Side-chain replacements in a minibinder against a DUF6566 domain

The target was a DUF6566 domain-containing protein from Pseudomonadota.

Target sequence: MASSLQVGKYLISPIIRTLGPDRWSAAVSIRSGRGSMTHDRVMRLQPVFGNRDDAARHATEHGLAWIDAAGAAPMPSLATP

Starting binder sequence: MREVKRALERAIYVMETGGLDREQLVQKVMEMIMLVLDVPPTRAARRIMRDFLRLHRAAERISVGELRRRLYRLMKRLRPIVEAEVRLQQ

This is the structural model for those sequences.
Amino acid sequence: MASSLQVGKYLISPIIRTLGPDRWSAAVSIRSGRGSMTHDRVMRLQPVFGNRDDAARHATEHGLAWIDAAGAAPMPSLATP
Amino acid sequence: MREVKRALERAIYVMETGGLDREQLVQKVMEMIMLVLDVPPTRAARRIMRDFLRLHRAAERISVGELRRRLYRLMKRLRPIVEAEVRLQQ
């Protein structure tokens, strides 16, 4: 099961669930930080996917896009996780 | 929320009957994470979500017995959170 992707300080993990034949829902979790100072974020994707691999791929892509946007935005989470 | 409660109780029943292997337990962890996404994000819901996410990430490096035990404990902790939300949404 290929699942997690490490990107810098972030660990992206797809979370997928079958809804029946050829129907898959997905979410992505993004962990930042190490040891006792970690933060987890989970985001549900809206589409229902036709197969497991598409669900996992889109979840990973969504996580990557979030990391890109987070790096560009000065948010309250500027404190290192 | 009644649908979330029913799904949680079915999952607990399955855990109590035993017999799940590692892959099935990992799938059940992911099911619980998806279930908690449907719960209003109170402080309690956020805390238990964090614990499910930690378990998901640890699942490949702990024993099957420990995975089963920790998952079951989290499901039981989730039960009162879900019950409280059912009452609020009646």
């Amino acid at each position: 099961m290929a699942s997690s992707l490490q990107v810098g300080k972030y660990l992206i993990s797809p979370i997928i669930r079958t809804l029946g034949p050829d129907r898959w829902s997905a979410a992505v979790s993004i962990r930042s930080g190490r040891g006792s100072m970690t933060h987890d974020r989970v985001m549900r994707l809206q589409p229902v996917f036709g197969n497991r691999d598409d669900a996992a791929r889109h979840a990973t892509e969504h996580g990557l896009a979030w990391i890109d946007a987070a790096g560009a935005a000065p948010m309250p989470s500027l404190a290192t996780p | 929320m009644r649908e979330v409660k029913r799904a949680l109780e079915r999952a607990i029943y399955v855990m109590e009957t035993g017999g799940l292997d590692r892959e099935q337990l990992v799938q059940k962890v992911m099911e619980m994470i998806m279930l908690v996404l449907d719960v209003p994000p109170t402080r309690a819901a956020r805390r238990i979500m964090r614990d499910f996410l930690r378990l998901h990430r640890a699942a490949e490096r702990i024993s099957v017995g420990e995975l089963r035990r920790r998952l079951y404990r989290l499901m039981k902790r989730l039960r009162p959170i879900v019950e409280a939300e059912v009452r609020l949404q009646q």

All structures and binding effects described here were computed, and none was measured.

The first mutant carried M30E in helix 2 of the binder. Its predicted affinity showed a large improvement over the starting design. Met30 had packed against Ile15, on a strand of the target. Glu30 kept this contact and added a salt bridge to target Arg52, probably because glutamate offers both a short hydrocarbon stem for packing and a charged tip. This mutant became the parent sequence, the basis for further replacements.

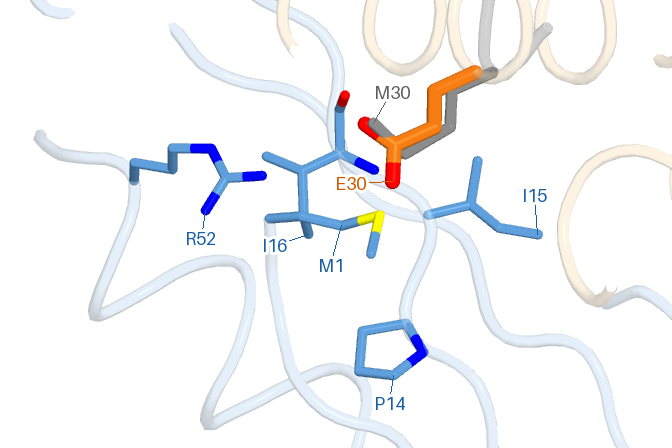
M30E near target Ile15 and Arg52, with the old side chain gray, the new one orange and target residues blue. Dashes in these pictures mark polar contacts in a single prediction; the text goes by what most predictions agree on, which may be fewer bonds.

According to the structural model, E30Q with L37I decreased binding. Gln30 packed on target Ile15 and Ile16 and hydrogen-bonded to the Ile16 backbone, but its neutral amide gave up the salt bridge to Arg52. Ile37, like the leucine before it, lay against target Val42 and Arg44. The lost charge pair was the more obvious explanation, although the branched isoleucine may have contributed. The parent sequence was kept.

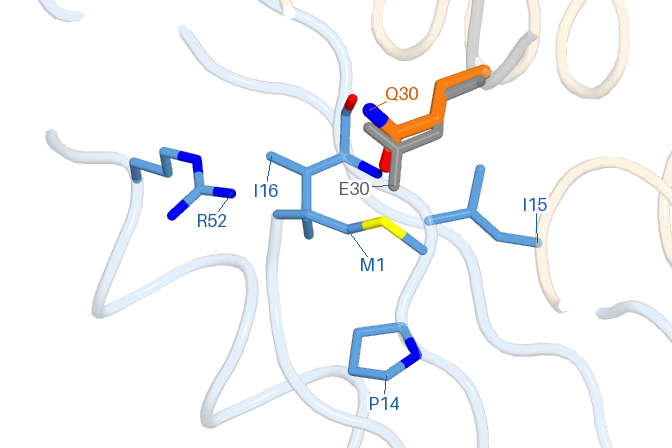
E30Q with target Ile15, Ile16 and Arg52.

The predicted effect of M34Q with L37P, both in helix 2, was a large reduction in binding, and the mutant could not be placed reliably on the target. Met34 had covered target Ile15, Arg17, Ser25, Ala26 and Ala27, while Leu37 covered Val42 and Arg44. Glutamine is more polar than methionine and proline disrupts helices, so either could have spoiled this patch. Neither was retained.

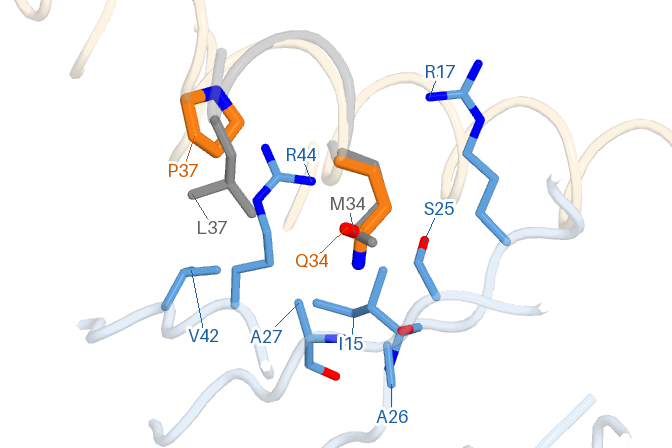
M34Q and L37P laid onto the earlier pose, near target Ile15, Ala27, Val42 and Arg44.

For E30V with R57N, computed affinity declined from that of the parent sequence. Val30 packed on target Ile15 and Arg17 but could not pair with Arg52. In helix 3, Arg57 had rested on target Arg31, despite their like charges, and formed a salt bridge with Asp40; the shorter Asn57 only grazed Ser13 and Arg31. Each replacement removed a charge pair, so the cost could not be assigned, and both were dropped.

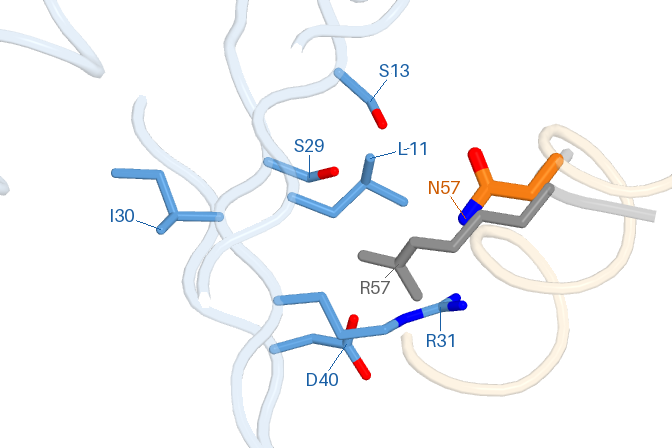
R57N with target Ser13, Arg31 and Asp40.

In the model, E30K with L53F greatly decreased binding and left no dependable complex. Lys30 would have presented a positive charge to target Arg52, the former partner of Glu30. Phe53 would have put a bulky ring where leucine had fitted against target Asp40 and Val42. Repulsion and crowding were both plausible, and the parent sequence stood.

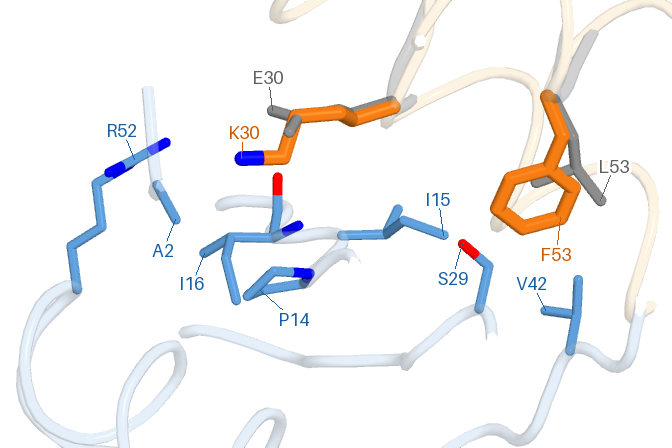
L53F and E30K superimposed on the earlier pose, near target Ile15, Val42 and Arg52.

The combined effect of V26I, L37F, H56D and R57G was a large predicted reduction in binding, with no settled binding geometry. In the parent sequence, Val26 touched target Met1, Leu37 lay on Val42 and Arg44, His56 brushed Ser13 to Ile15, and Arg57 paired with Asp40. The phenylalanine may have been too large for its site, while glycine removed a side chain and could have loosened helix 3. The mutant was discarded.

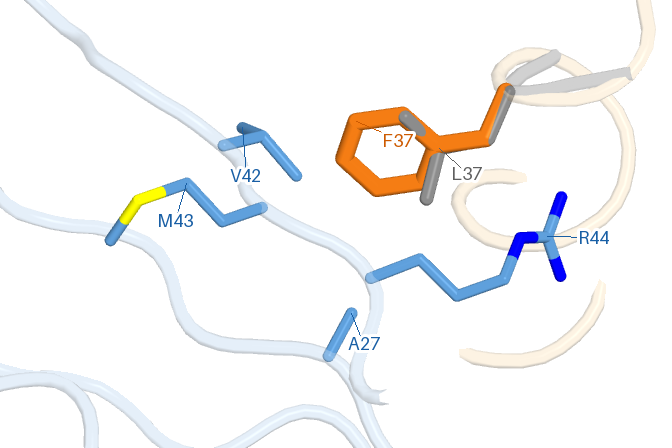
L37F laid onto the earlier pose, beside target Ala27, Val42 and Arg44.

With M34W, L37D, D38E and H56Y, predicted affinity fell far below that of the parent sequence, and the docking arrangement was uncertain. Tryptophan added bulk over the target strands, and aspartate placed a charge where leucine had covered target Val42. Glu38 lengthened the side chain that had paired with target Arg44, and Tyr56 enlarged one near Ile15. No single cause could be identified, and none of the replacements was kept.

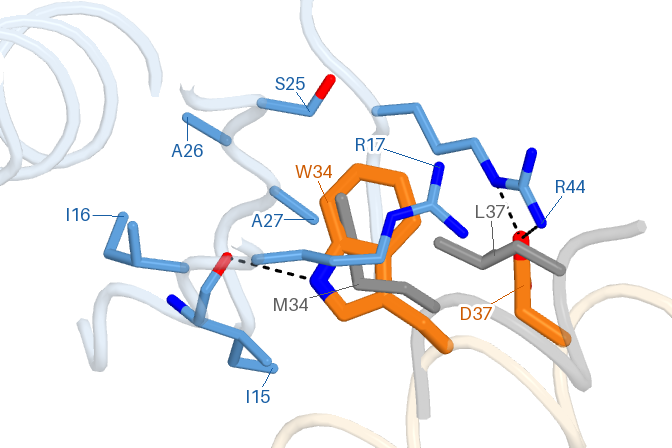
M34W and L37D with target Ile15, Arg17, Ala27 and Arg44.

According to the model, H56F alone greatly decreased binding. His56 in helix 3 had made only glancing contact with target Ser13, Pro14 and Ile15. Phe56 packed on Met1 and Ile15, and binder Glu30 gained a hydrogen bond to the target Ile16 backbone. These apparently favorable contacts did not explain the loss. Histidine was retained.

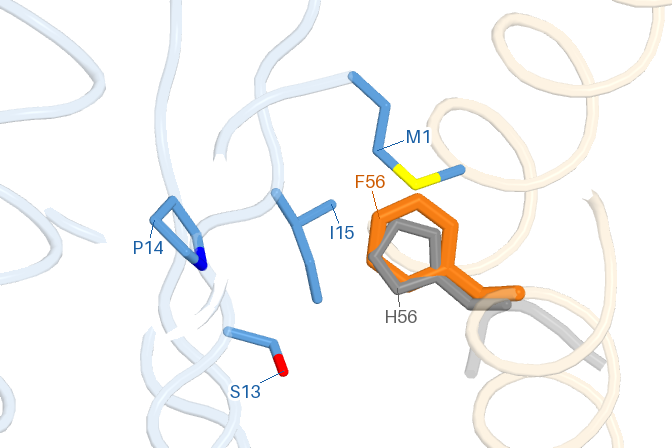
H56F with target Met1, Ser13, Pro14 and Ile15.

The effect of M34H with R50K was a predicted improvement in binding. His34 preserved the packing of methionine across the target strands and its backbone hydrogen bond with Arg44, and added a hydrogen bond to the backbone of target Ile15. A compact ring with polar nitrogens can plausibly serve both roles. Lys50 in helix 3 lightly touched target Thr38 and Asp40, much as arginine had touched Asp40, while binder Leu53 lost contact with target Val42. The histidine seemed the likelier contributor but was not tested alone. This mutant became the parent sequence.

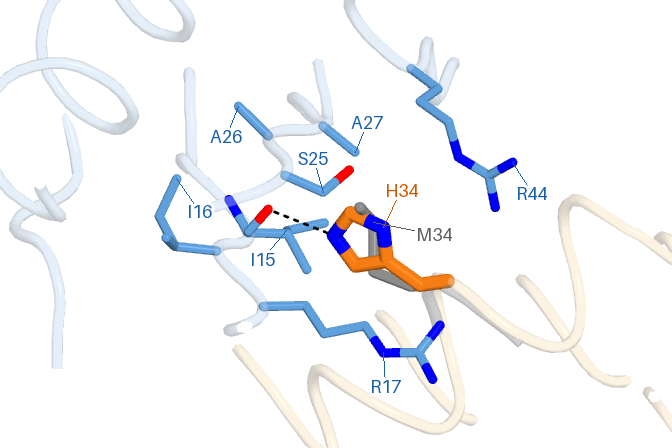
M34H with target Ile15, Arg17, Ser25, Ala27 and Arg44.

For L37K with L53A, computed affinity showed a large decline, and no reliable complex emerged. Lys37 would have brought a positive charge beside target Arg44 and Val42, where leucine had packed. Ala53 was probably too short to maintain the contact of leucine with target Asp40. Both leucines were kept.

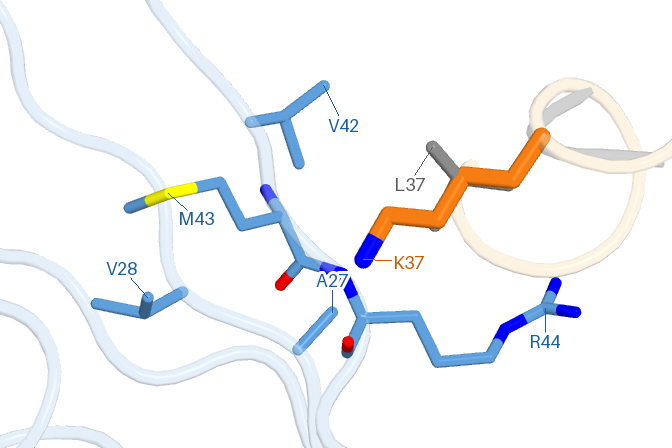
L37K placed on the earlier pose, near target Val42 and Arg44.

In the model, the combination of H34F, K50R, H56F and A84E decreased binding. Phe34 packed broadly on the target strands but lacked the hydrogen bonds histidine had made with Ile15 and Arg44. Phe56 again lay on target Met1 and Ile15, whereas Arg50 and Glu84, the latter in helix 4, had no lasting target contacts. Because H56F had been costly on its own, the decline could not be attributed to Phe34. The parent sequence was unchanged.

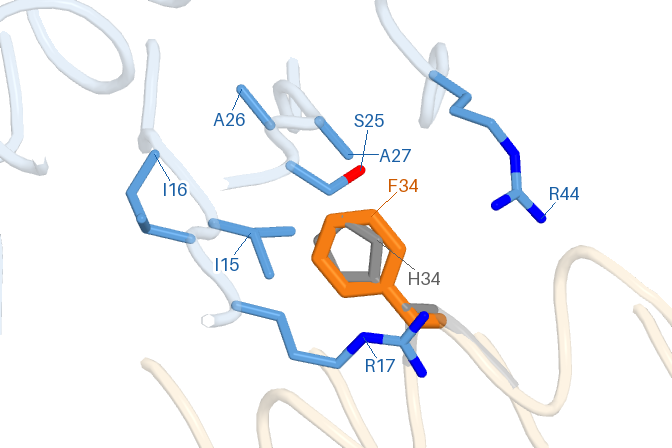
H34F with target Ile15, Ile16, Arg17, Ala27 and Arg44.

The predicted effect of E31Q, L37R, D38N and K50M was a large reduction in binding, without a well-defined position on the target. Glu31 and Lys50 had made only light contacts, the former with target Arg17 and the latter with Thr38 and Asp40. The other replacements converged on target Arg44: Asn38 removed its acidic partner, and Arg37 substituted a like charge for leucine. This suggested an electrostatic mismatch, and the mutant was set aside.

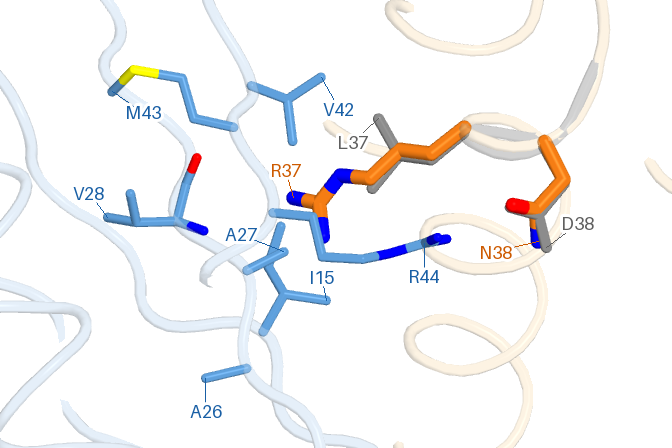
L37R and D38N laid onto the earlier pose, near target Val42 and Arg44.

With H34Q alone, predicted affinity dropped far below that of the parent sequence. Gln34 kept the hydrogen bond to the target Ile15 backbone and formed further ones with Ser25 and Arg44. It still packed on Arg17 and Ala27, but no longer on Ile15, Ser25 or Ala26. Hydrogen bonding apparently could not replace the broader cover given by histidine or methionine. His34 was retained.

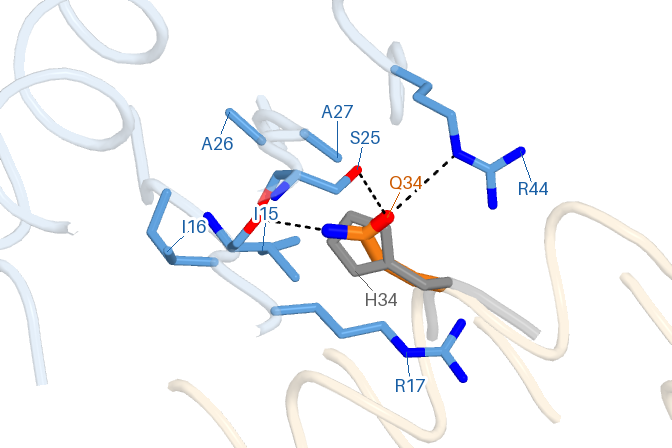
H34Q with target Ile15, Ser25, Ala26 and Arg44.

According to the model, K50H left binding essentially unaffected. Lys50 had only skimmed target Thr38 and Asp40, and His50 formed a hydrogen bond with Asp40. Such a bond at the edge of an interface competes with water and may have brought little net benefit. The parent sequence kept its lysine.

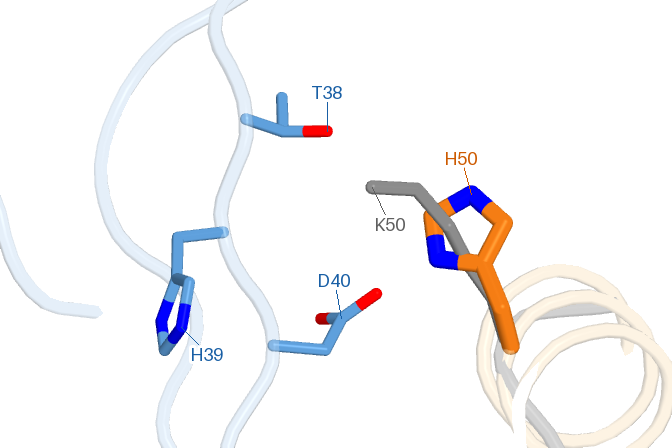
K50H with target Thr38, His39 and Asp40.

The joint effect of Y13R, V26I, R54E and R57H was an improvement in predicted binding. Position 13 in helix 1 had no steady contact before or after, and Ile26 packed on target Met1 as valine had. Arg54 had merely brushed target Thr38, whereas Glu54 formed a salt bridge with Arg31, although it lay near the like-charged Asp40. His57 kept the packing on target Arg31 without the repulsion of arginine, but gave up the salt bridge to Asp40. Binder Lys50 now supplied that bridge and hydrogen-bonded to target Thr38, while itself approaching Arg31. Better overall charge matching was a reasonable inference, though no replacement was isolated. All four entered the parent sequence.

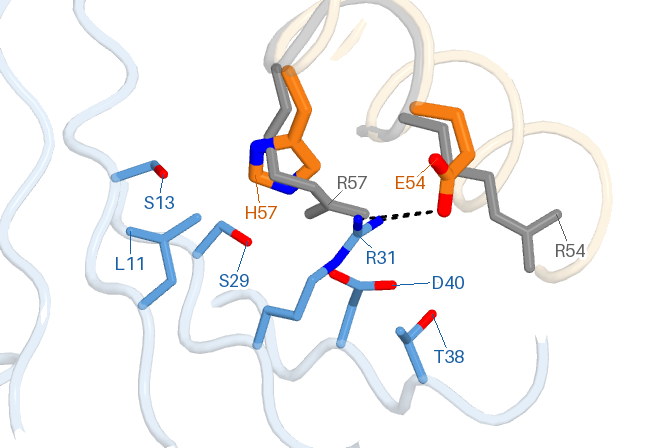
R57H and R54E with target Arg31, Thr38 and Asp40.

For L53R, computed affinity showed a large decline from the parent sequence. Leu53 had packed on target Asp40 and Val42. Arg53 kept the Val42 contact and hydrogen-bonded to Ser29 and the backbones of Ile30 and Arg41, but binder Lys50 lost its hydrogen bonds to target Thr38. Fitting a long, charged side chain into this site probably cost more than the new bonds returned. Leucine was retained.

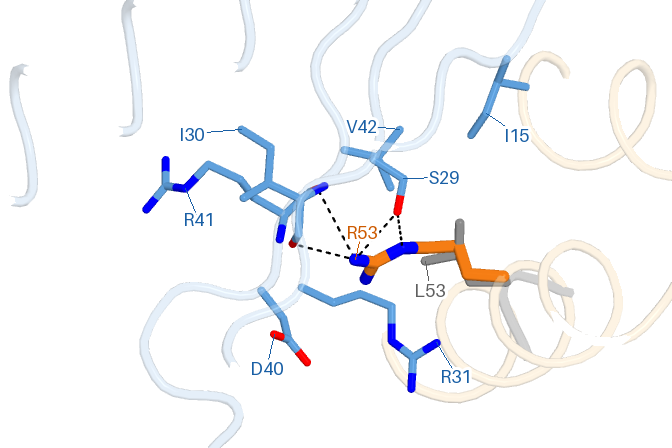
L53R with target Ser29, Ile30, Asp40, Arg41 and Val42.

In the structural model, E30D decreased binding. Asp30 still packed on target Ile15 and gained a hydrogen bond to the Ile16 backbone, but the salt bridge to Arg52 disappeared. Since the charge was unchanged, the side chain was probably just too short, having one methylene group fewer. Glu30 remained in the parent sequence.

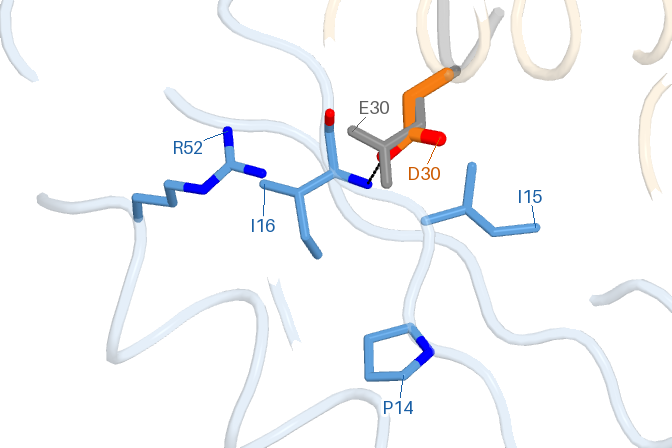
E30D with target Ile15, Ile16 and Arg52.

The predicted effect of L37D with K50I was a large reduction in binding, and the complex could not be modelled with confidence. Aspartate might have paired with target Arg44, but it removed the nonpolar surface that leucine had presented to Val42. Isoleucine could reproduce neither the salt bridge of Lys50 with target Asp40 nor its side-chain hydrogen bonding to Thr38. Either loss could have mattered, and neither replacement was adopted.

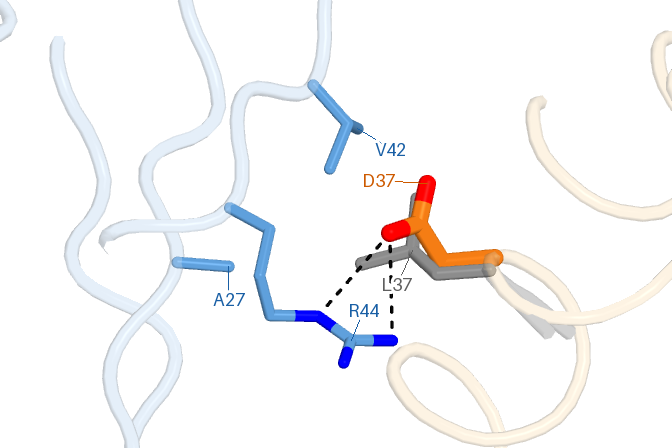
L37D with target Ala27, Val42 and Arg44.

With E23K, E30A, E31K and L53D, predicted affinity declined sharply and no trustworthy placement was found. Glu23 had made no steady contact. Ala30 removed the partner of target Arg52, Lys31 put a positive charge near target Arg17, and Asp53 put a negative one where leucine had touched target Asp40 and Val42. These mismatches may have acted together, and the parent sequence was kept.

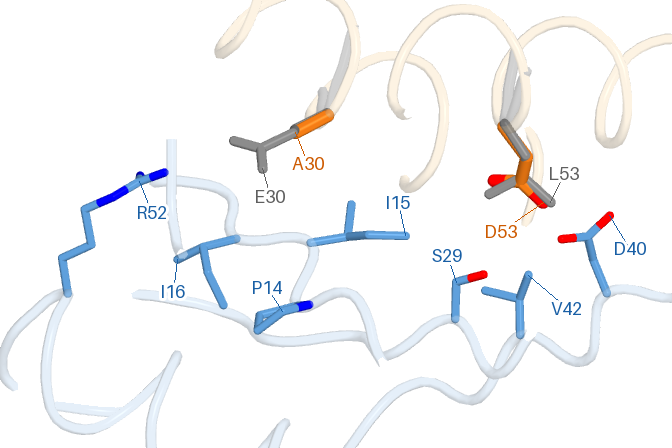
L53D and E30A superimposed on the earlier pose, near target Ile15, Asp40, Val42 and Arg52.

The best design overall therefore carried Y13R, V26I, M30E, M34H, R50K, R54E and R57H. It had a confidently modelled interface and was predicted to bind far better than the starting design.

Final binder sequence: MREVKRALERAIRVMETGGLDREQLIQKVEEMIHLVLDVPPTRAARRIMKDFLELHHAAERISVGELRRRLYRLMKRLRPIVEAEVRLQQ

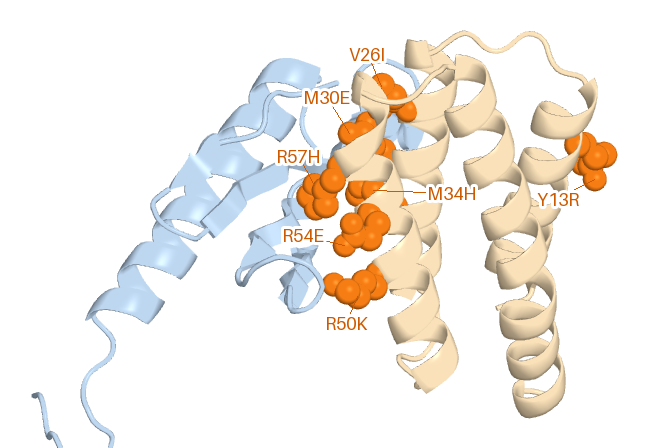
The final complex, with the target pale blue, the binder pale orange and side chains that differ from the start shown as orange spheres.

The predictions favored a binder that covered the target strands with medium-sized side chains and matched the charges around them. In helix 2, position 30 called for glutamate, long enough to lie on target Ile15 and reach Arg52. Position 34 was best served by histidine, which combined packing on target Arg17 and Ser25 to Ala27 with a hydrogen bond to the Ile15 backbone. Ile33 packed on target Ile15, Leu37 covered Val42 and Arg44, and Asp38 paired with Arg44. Every mutant that altered Leu37 fared worse in the predictions, although each also carried other replacements.

In helix 3, the models favored leucine at position 53 over target Asp40 and Val42, and histidine rather than phenylalanine at 56. Around target Arg31 and Asp40, they favored Lys50, Glu54 and His57 as a group. The predictions argued against shortening or neutralizing Glu30, placing charged or aromatic residues at 37 or 53, and trading close packing for extra hydrogen bonds, as with Gln34.